# Substitutions in a Minibinder Against a CRISPR-Associated Protein

The target was a CRISPR-associated protein from the Bacteroidota/Chlorobiota group.

Target sequence: MLLNLSNHPSSSWPEKQIQEANRLFGDIRDMPFPHIDPEASEEDIQRLSEVYKEDILAMRPQAVHIMGELTFCFQLVFKLRQVGIPCLASTTHRTTEDLPNGTKISKFEFVRFRKYDL

Starting binder sequence: RIVVTFAYESDDYVIISAEDVDENPEGMYIVYEPGGETIEDAVAELAKYTGIDDIDVDGAIEREIDDVDVFRNV

Backbone model:
Amino acid sequence: MLLNLSNHPSSSWPEKQIQEANRLFGDIRDMPFPHIDPEASEEDIQRLSEVYKEDILAMRPQAVHIMGELTFCFQLVFKLRQVGIPCLASTTHRTTEDLPNGTKISKFEFVRFRKYDL
Amino acid sequence: RIVVTFAYESDDYVIISAEDVDENPEGMYIVYEPGGETIEDAVAELAKYTGIDDIDVDGAIEREIDDVDVFRNV
């Protein structure tokens, strides 16, 4: 099972991305990415990442797909790797157009999963 | 044909996520609109960008999302 901890639920993933996740990990479960308070301290982020690590360990995923707020993701990936849980992100080809009035349109084409590796 | 998979509208911004199920099933689109716009405005902009006017919003999941994460590469 791949655990998806990102702002994009697996229901919004392209078919190729869903098929690749199912091929590698069997099935996908979504875990909502937490709202990270911009005023949160480093200590707050460490505590929150510890809570998420423990919850994720209880689910026993084969891997965790993690994308979101950078400081939380860094802490959580570090903790999960220490306990032998692989962490992944998605790579894409991306085209972005900025329009008048601040509208942004992005097109994403899924390429692969890439490990958070050292 | 384009299918909207989730949408969010707030006073601060509008975001939709959509995919082209016929011609580019491997790709997705994200449209960000600043505050004061609607989901219908975002759909209209996507239609102009793609040249596709057949956009289905009926099955969209309404979900709050951080606009920074929506526009980040990955």

All structures and outcomes below were computed predictions, not measurements.

## 1. Aspartate 69 to threonine

Asp69, in the binder's second helix, rested against target Asn7. Compared with the starting design, the predicted outcome for threonine was a loss. The variant could not be placed reliably on the target, which left the cause unclear.

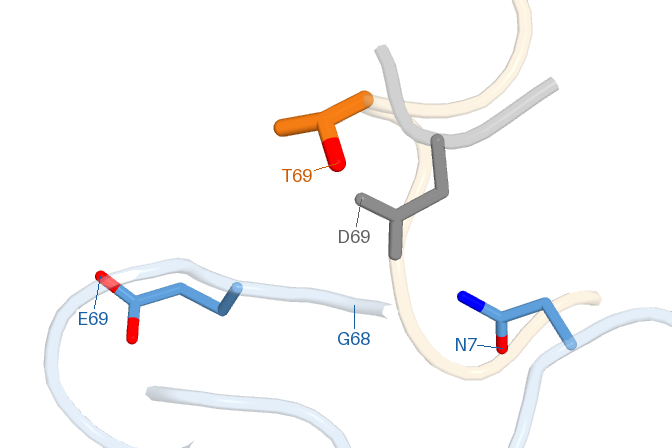
Aspartate 69 (gray) to threonine (orange), overlaid on the earlier pose, with target Asn7, Gly68 and Glu69 in blue. Throughout, dashed lines are the polar contacts of just the one model drawn; some don't hold up in repeat predictions, and the text doesn't count them.

## 2. Threonine 5 to valine

Thr5, in the binder's first strand, lay against target Ser12. Once valine was introduced, the modelled interaction weakened, and no dependable pose emerged. Because valine resembles threonine in shape, the missing hydroxyl was the likely cause.

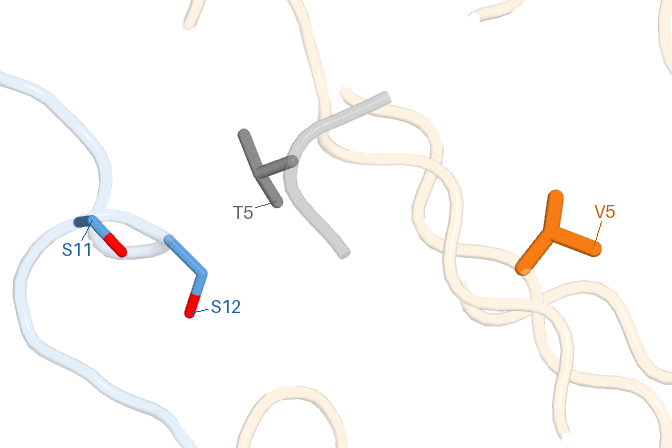
Threonine 5 to valine, overlaid on the earlier pose, with target Ser11 and Ser12.

## 3. Proline 25 to methionine and glutamate 33 to threonine

Binder Pro25, in a loop, grazed target Pro14 and Glu15, while Glu33, in the third strand, hydrogen-bonded to target Thr103. Predicted engagement by the double variant stayed about the same. Met25 found no steady partner and Thr33 only brushed Thr103, suggesting that the hydrogen bond was dispensable.

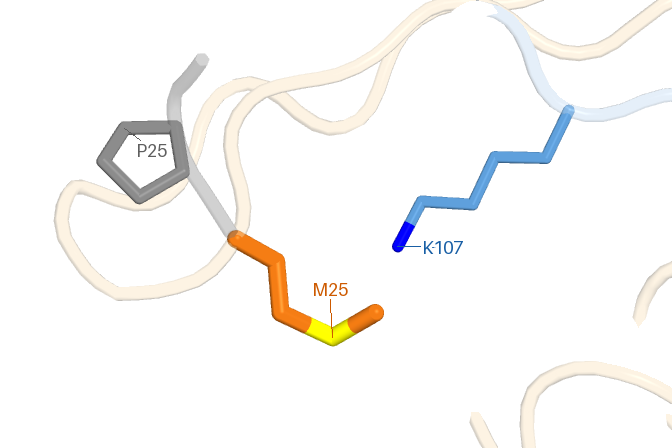
Proline 25 to methionine, with target Lys107.

## 4. Tyrosine 49 to phenylalanine

Tyr49, in the binder's first helix, packed against target Glu97 and Ile105. The predicted outcome for phenylalanine was neutral. Its ring kept both contacts, so the tyrosine hydroxyl apparently added little.

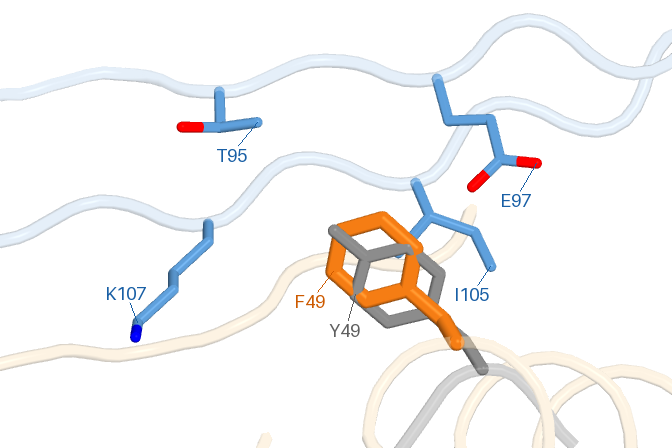
Tyrosine 49 to phenylalanine, with target Thr95, Glu97, Ile105 and Lys107.

## 5. Tyrosine 49 to valine

Valine replaced the same binder ring beside target Glu97 and Ile105. With this substitution, the modelled interaction weakened and the pose became uncertain. A short, branched side chain probably could not cover the surface that either aromatic ring reached.

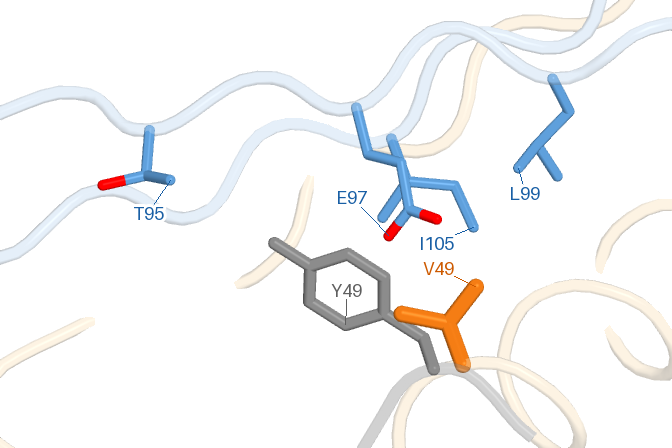
Tyrosine 49 to valine, with target Thr95, Glu97, Leu99 and Ile105.

## 6. Threonine 5 and tyrosine 49 to asparagine

This design changed both binder Thr5, which touched target Ser12, and Tyr49, which touched target Glu97 and Ile105. Predicted engagement waned, and the binder had no reliable placement. Either substitution could have been responsible, since both positions had been sensitive to valine.

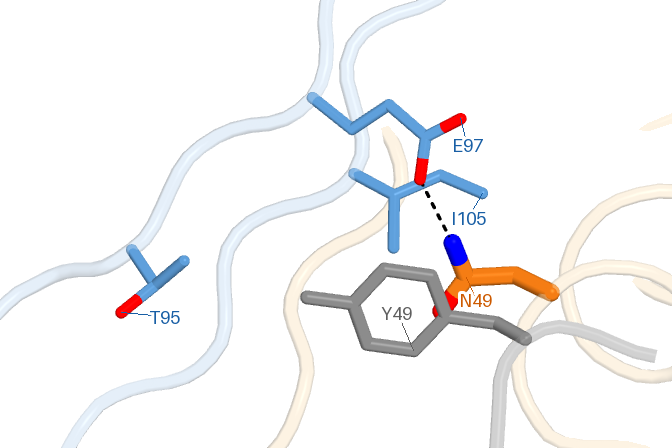
Tyrosine 49 to asparagine, with target Thr95, Glu97 and Ile105.

## 7. Proline 34 to tyrosine and asparagine 73 to glutamine

Pro34, in the binder's third strand, sat against target Gly102, and loop residue Asn73 lightly touched target Arg94. The computed outcome for the pair was a loss. Without a trustworthy pose, contacts could not explain it. The starting sequence remained the best design so far.

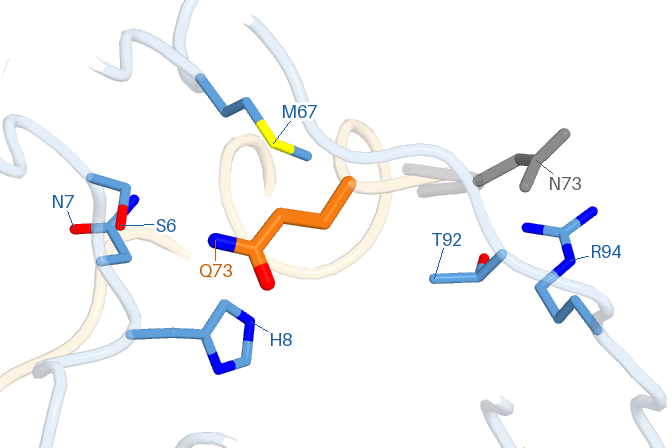
Asparagine 73 to glutamine, overlaid on the earlier pose, with target His8, Met67, Thr92 and Arg94.

## 8. Glutamate 19 to lysine

Glu19, in the binder's second strand, made only glancing contact with target Ser12, Trp13 and Pro14. Once lysine was introduced, the predicted interaction strengthened greatly, and the substitution was carried forward.

Lys19 formed a salt bridge with target Glu15 and hydrogen bonds to the backbone of target Ser11 and Trp13. Nearby, binder Val21 met target Glu15, binder Pro25 gained a backbone hydrogen bond with target Lys16, and binder Glu26 met target Glu109. Removing a negative charge near Glu15 may have let this whole region settle closer.

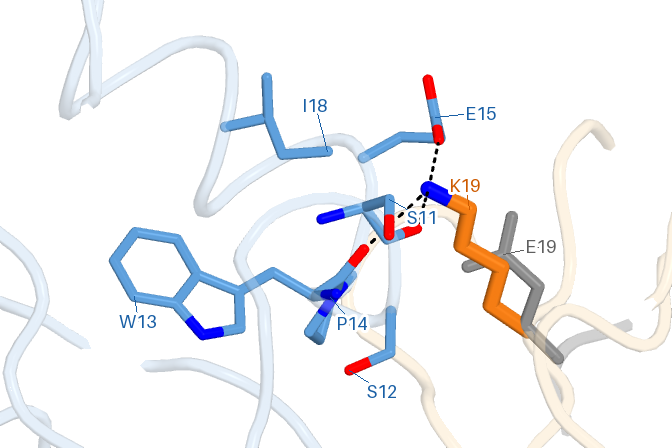
Glutamate 19 to lysine, with target Ser11 through Glu15 and Ile18.

## 9. Isoleucine 30 to tryptophan

Ile30, in the binder's third strand, paired with the backbone of target Ser106 and leaned on target Phe108. Modelled engagement by the tryptophan variant waned. Trp30 kept both contacts and reached target His8, but binder Phe71 lost its contact with Ser106. The bulky indole may have crowded its neighbours.

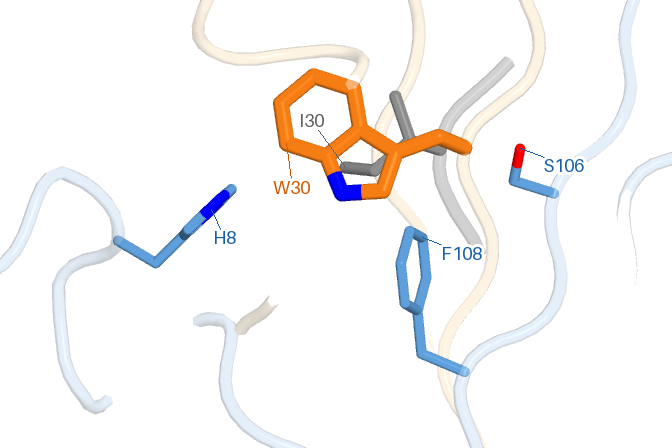
Isoleucine 30 to tryptophan, with target His8, Ser106 and Phe108.

## 10. Tyrosine 32 to aspartate

Binder Tyr32, on the same strand, lay along target Lys104 and hydrogen-bonded to its backbone. Against the best design so far, the predicted outcome for aspartate was a large loss, with no credible pose. Although its charge complements lysine, aspartate offers little packing surface and is poorly suited to strands, which probably mattered more.

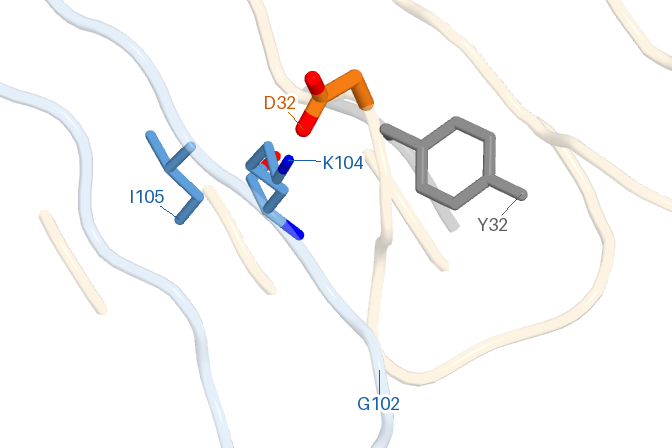
Tyrosine 32 to aspartate, overlaid on the earlier pose, with target Gly102, Lys104 and Ile105.

## 11. Glycine 27 to threonine

Gly27, at the start of the binder's third strand, scarcely reached target Pro14, Phe108 and Glu109. With threonine in place, the computed interaction strengthened, and the substitution was kept. Thr27 packed against target Lys107. Its branched side chain may also have steadied the strand, which glycine tends to leave flexible.

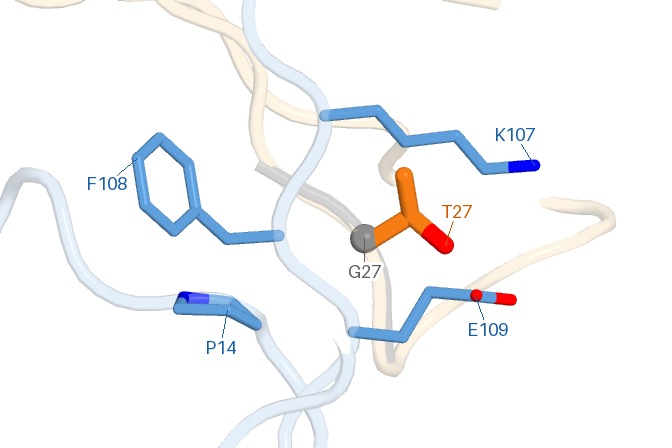
Glycine 27 to threonine, with target Pro14, Lys107, Phe108 and Glu109.

## 12. Phenylalanine 6 to glutamate and glutamate 26 to asparagine

Phe6, in the binder's first strand, rested on target Pro9 and Ser12. Binder Glu26 touched target Lys16 and the like-charged Glu109, and bonded to the backbone of target Phe110. Predicted engagement intensified, and both substitutions were carried forward.

Glu6 still touched Pro9 and hydrogen-bonded to target His8 and Ser12, while Asn26 kept the loop's contacts without the charge. Binder Thr5 gained a hydrogen bond to Ser12, and binder Met28 traded packing on target Phe108 for His8 and Ser12. The new polar network plausibly helped, but neither substitution was tested alone.

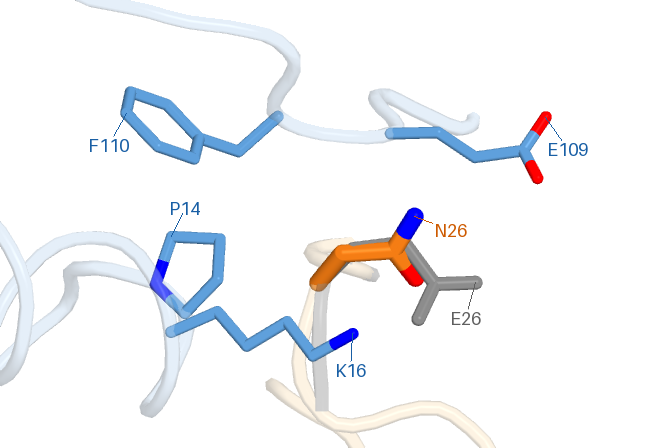
Glutamate 26 to asparagine, with target Pro14, Lys16, Glu109 and Phe110.

## 13. Valine 74 to isoleucine

The binder's terminal Val74 touched target Phe108. The predicted outcome for isoleucine was a wash, and valine stayed. Ile74 also reached target Thr92, and the backbone of binder Asn73 bonded to target His8, but contacts at a chain end may have been too mobile to matter.

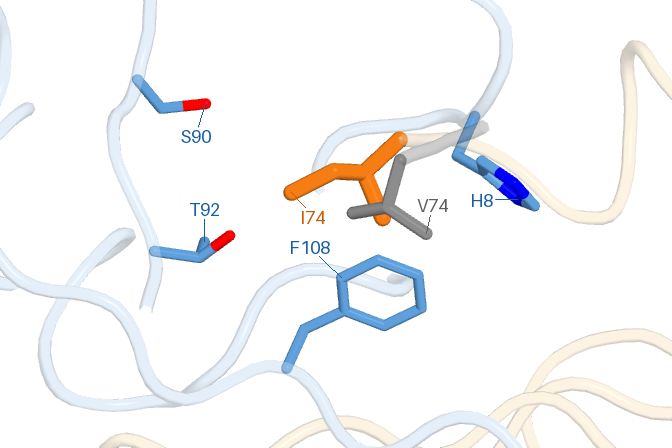
Valine 74 to isoleucine, with target His8, Ser90, Thr92 and Phe108.

## 14. Threonine 5 to alanine and threonine 27 to tyrosine

Binder Thr5 hydrogen-bonded to target Ser12, and binder Thr27 lay against target Lys107. Once both were replaced, the modelled interaction weakened. Tyr27 added contact with target Glu109, but Ala5 touched Ser12 without a hydrogen bond. Binder Met28 also left Ser12, and binder Phe71 lost its bond to target His8. Losing the Thr5 hydroxyl would fit design 2, although tyrosine could have contributed.

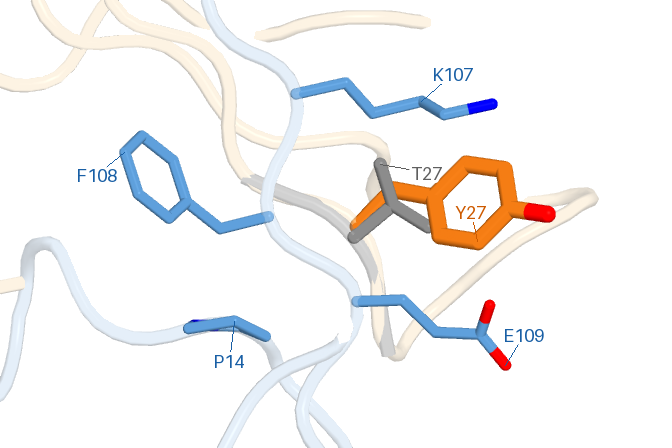
Threonine 27 to tyrosine, with target Pro14, Lys107, Phe108 and Glu109.

## 15. Proline 25 to lysine

Binder Pro25 made backbone hydrogen bonds with target Glu15 and Lys16 and rested on the latter. Predicted engagement by the lysine variant was essentially unchanged, so proline stayed. Lys25 kept the bonds and shifted its packing to Glu15, suggesting that this position worked mainly through its backbone.

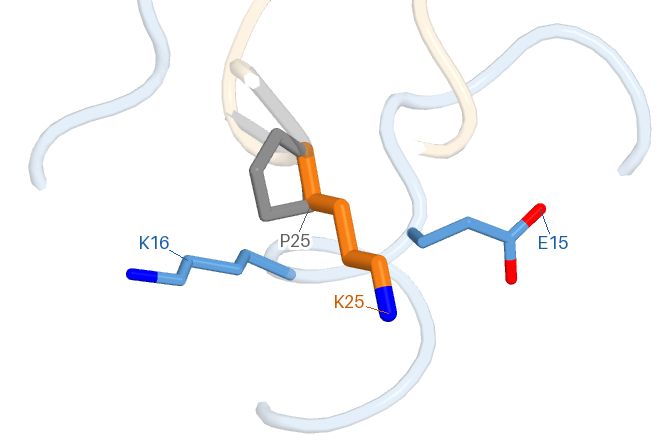
Proline 25 to lysine, with target Glu15 and Lys16.

## 16. Asparagine 26 to aspartate

Binder Asn26 touched target Lys16 and Glu109 and paired with the backbone of target Phe110. The computed outcome for aspartate was neutral, and it was not adopted. Asp26 kept the Lys16 and Phe110 contacts while returning a negative charge near Glu109. Charge relief was therefore unlikely to explain design 12 by itself.

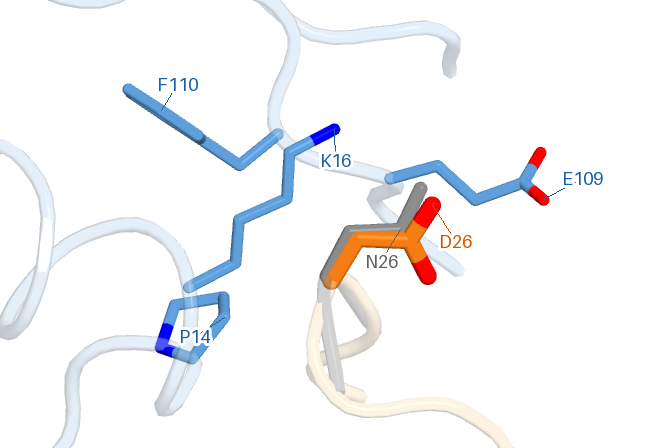
Asparagine 26 to aspartate, with target Pro14, Lys16, Glu109 and Phe110.

## 17. Lysine 19 to leucine and valine 70 to tyrosine

Binder Lys19 bonded to target Ser11, Trp13 and Glu15, while Val70, in the second helix, contacted target Asn7. After both substitutions, the predicted interaction persisted at about the same strength, and neither was kept.

Leu19 packed against target Ser12, Trp13 and Pro14, and Tyr70 engaged target His8. New contacts from binder Asp69 and Asn73 may have offset the lost salt bridge. Alternatively, the main benefit at position 19 may have been removing glutamate.

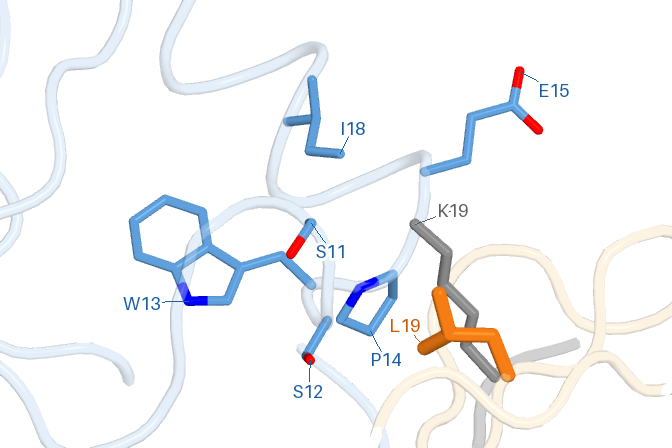
Lysine 19 to leucine, with target Ser11 through Glu15 and Ile18.

## 18. Glutamate 45 to aspartate and arginine 72 to alanine

Glu45, in the binder's first helix, touched target Thr103. Arg72, in the second, hydrogen-bonded to target Arg94 and Ser106 but lay near the positive charges of target Arg94 and Lys104. Modelled engagement held about level, and the pair was not retained. Asp45 kept its contact, whereas Ala72 only skimmed target Arg94 and Phe108. Reduced repulsion may have balanced the lost bonds.

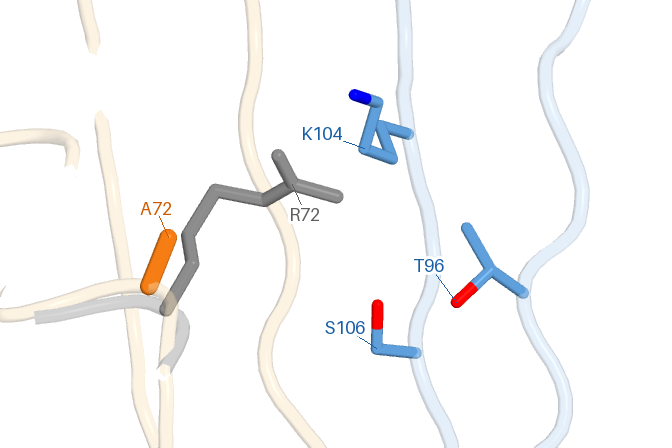
Arginine 72 to alanine, with target Thr96, Lys104 and Ser106.

## What the predictions favored

Design 12 was the best overall, with predicted binding far better than that of the starting design. It carried glutamate 19 to lysine, glycine 27 to threonine, phenylalanine 6 to glutamate and glutamate 26 to asparagine.

Final binder sequence: RIVVTEAYESDDYVIISAKDVDENPNTMYIVYEPGGETIEDAVAELAKYTGIDDIDVDGAIEREIDDVDVFRNV

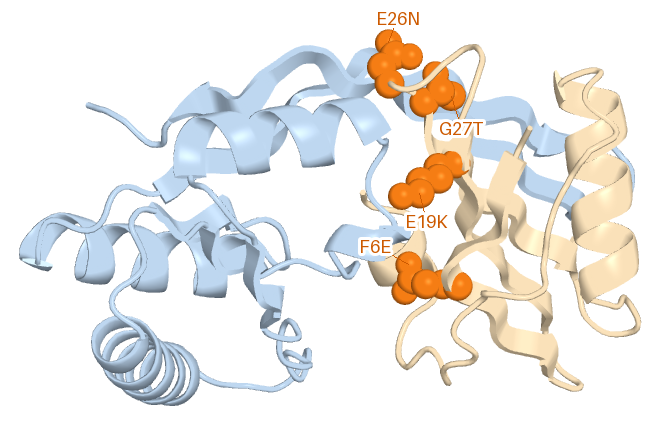
The final complex, with the target pale blue, the binder pale orange and side chains that differ from the start as orange spheres.

The predictions favored a binder that paired its backbone at positions 26, 28, 30 and 32 with target Phe110, Phe108, Ser106 and Lys104. Around this pairing, they preferred threonine over glycine at binder position 27, isoleucine at 30, tyrosine at 32 and an aromatic ring at 49. Facing the target segment from His8 to Lys16, they favored a hydroxyl at binder position 5, lysine over glutamate at 19, and glutamate at 6 together with asparagine at 26.

Binder positions 25, 26, 33, 45, 72 and 74 tolerated some variation. The predictions argued against a negative charge at 19 or 32, tryptophan's bulk at 30, a small side chain at 49 and threonine at 69. Additional contacts alone did not ensure better predicted binding.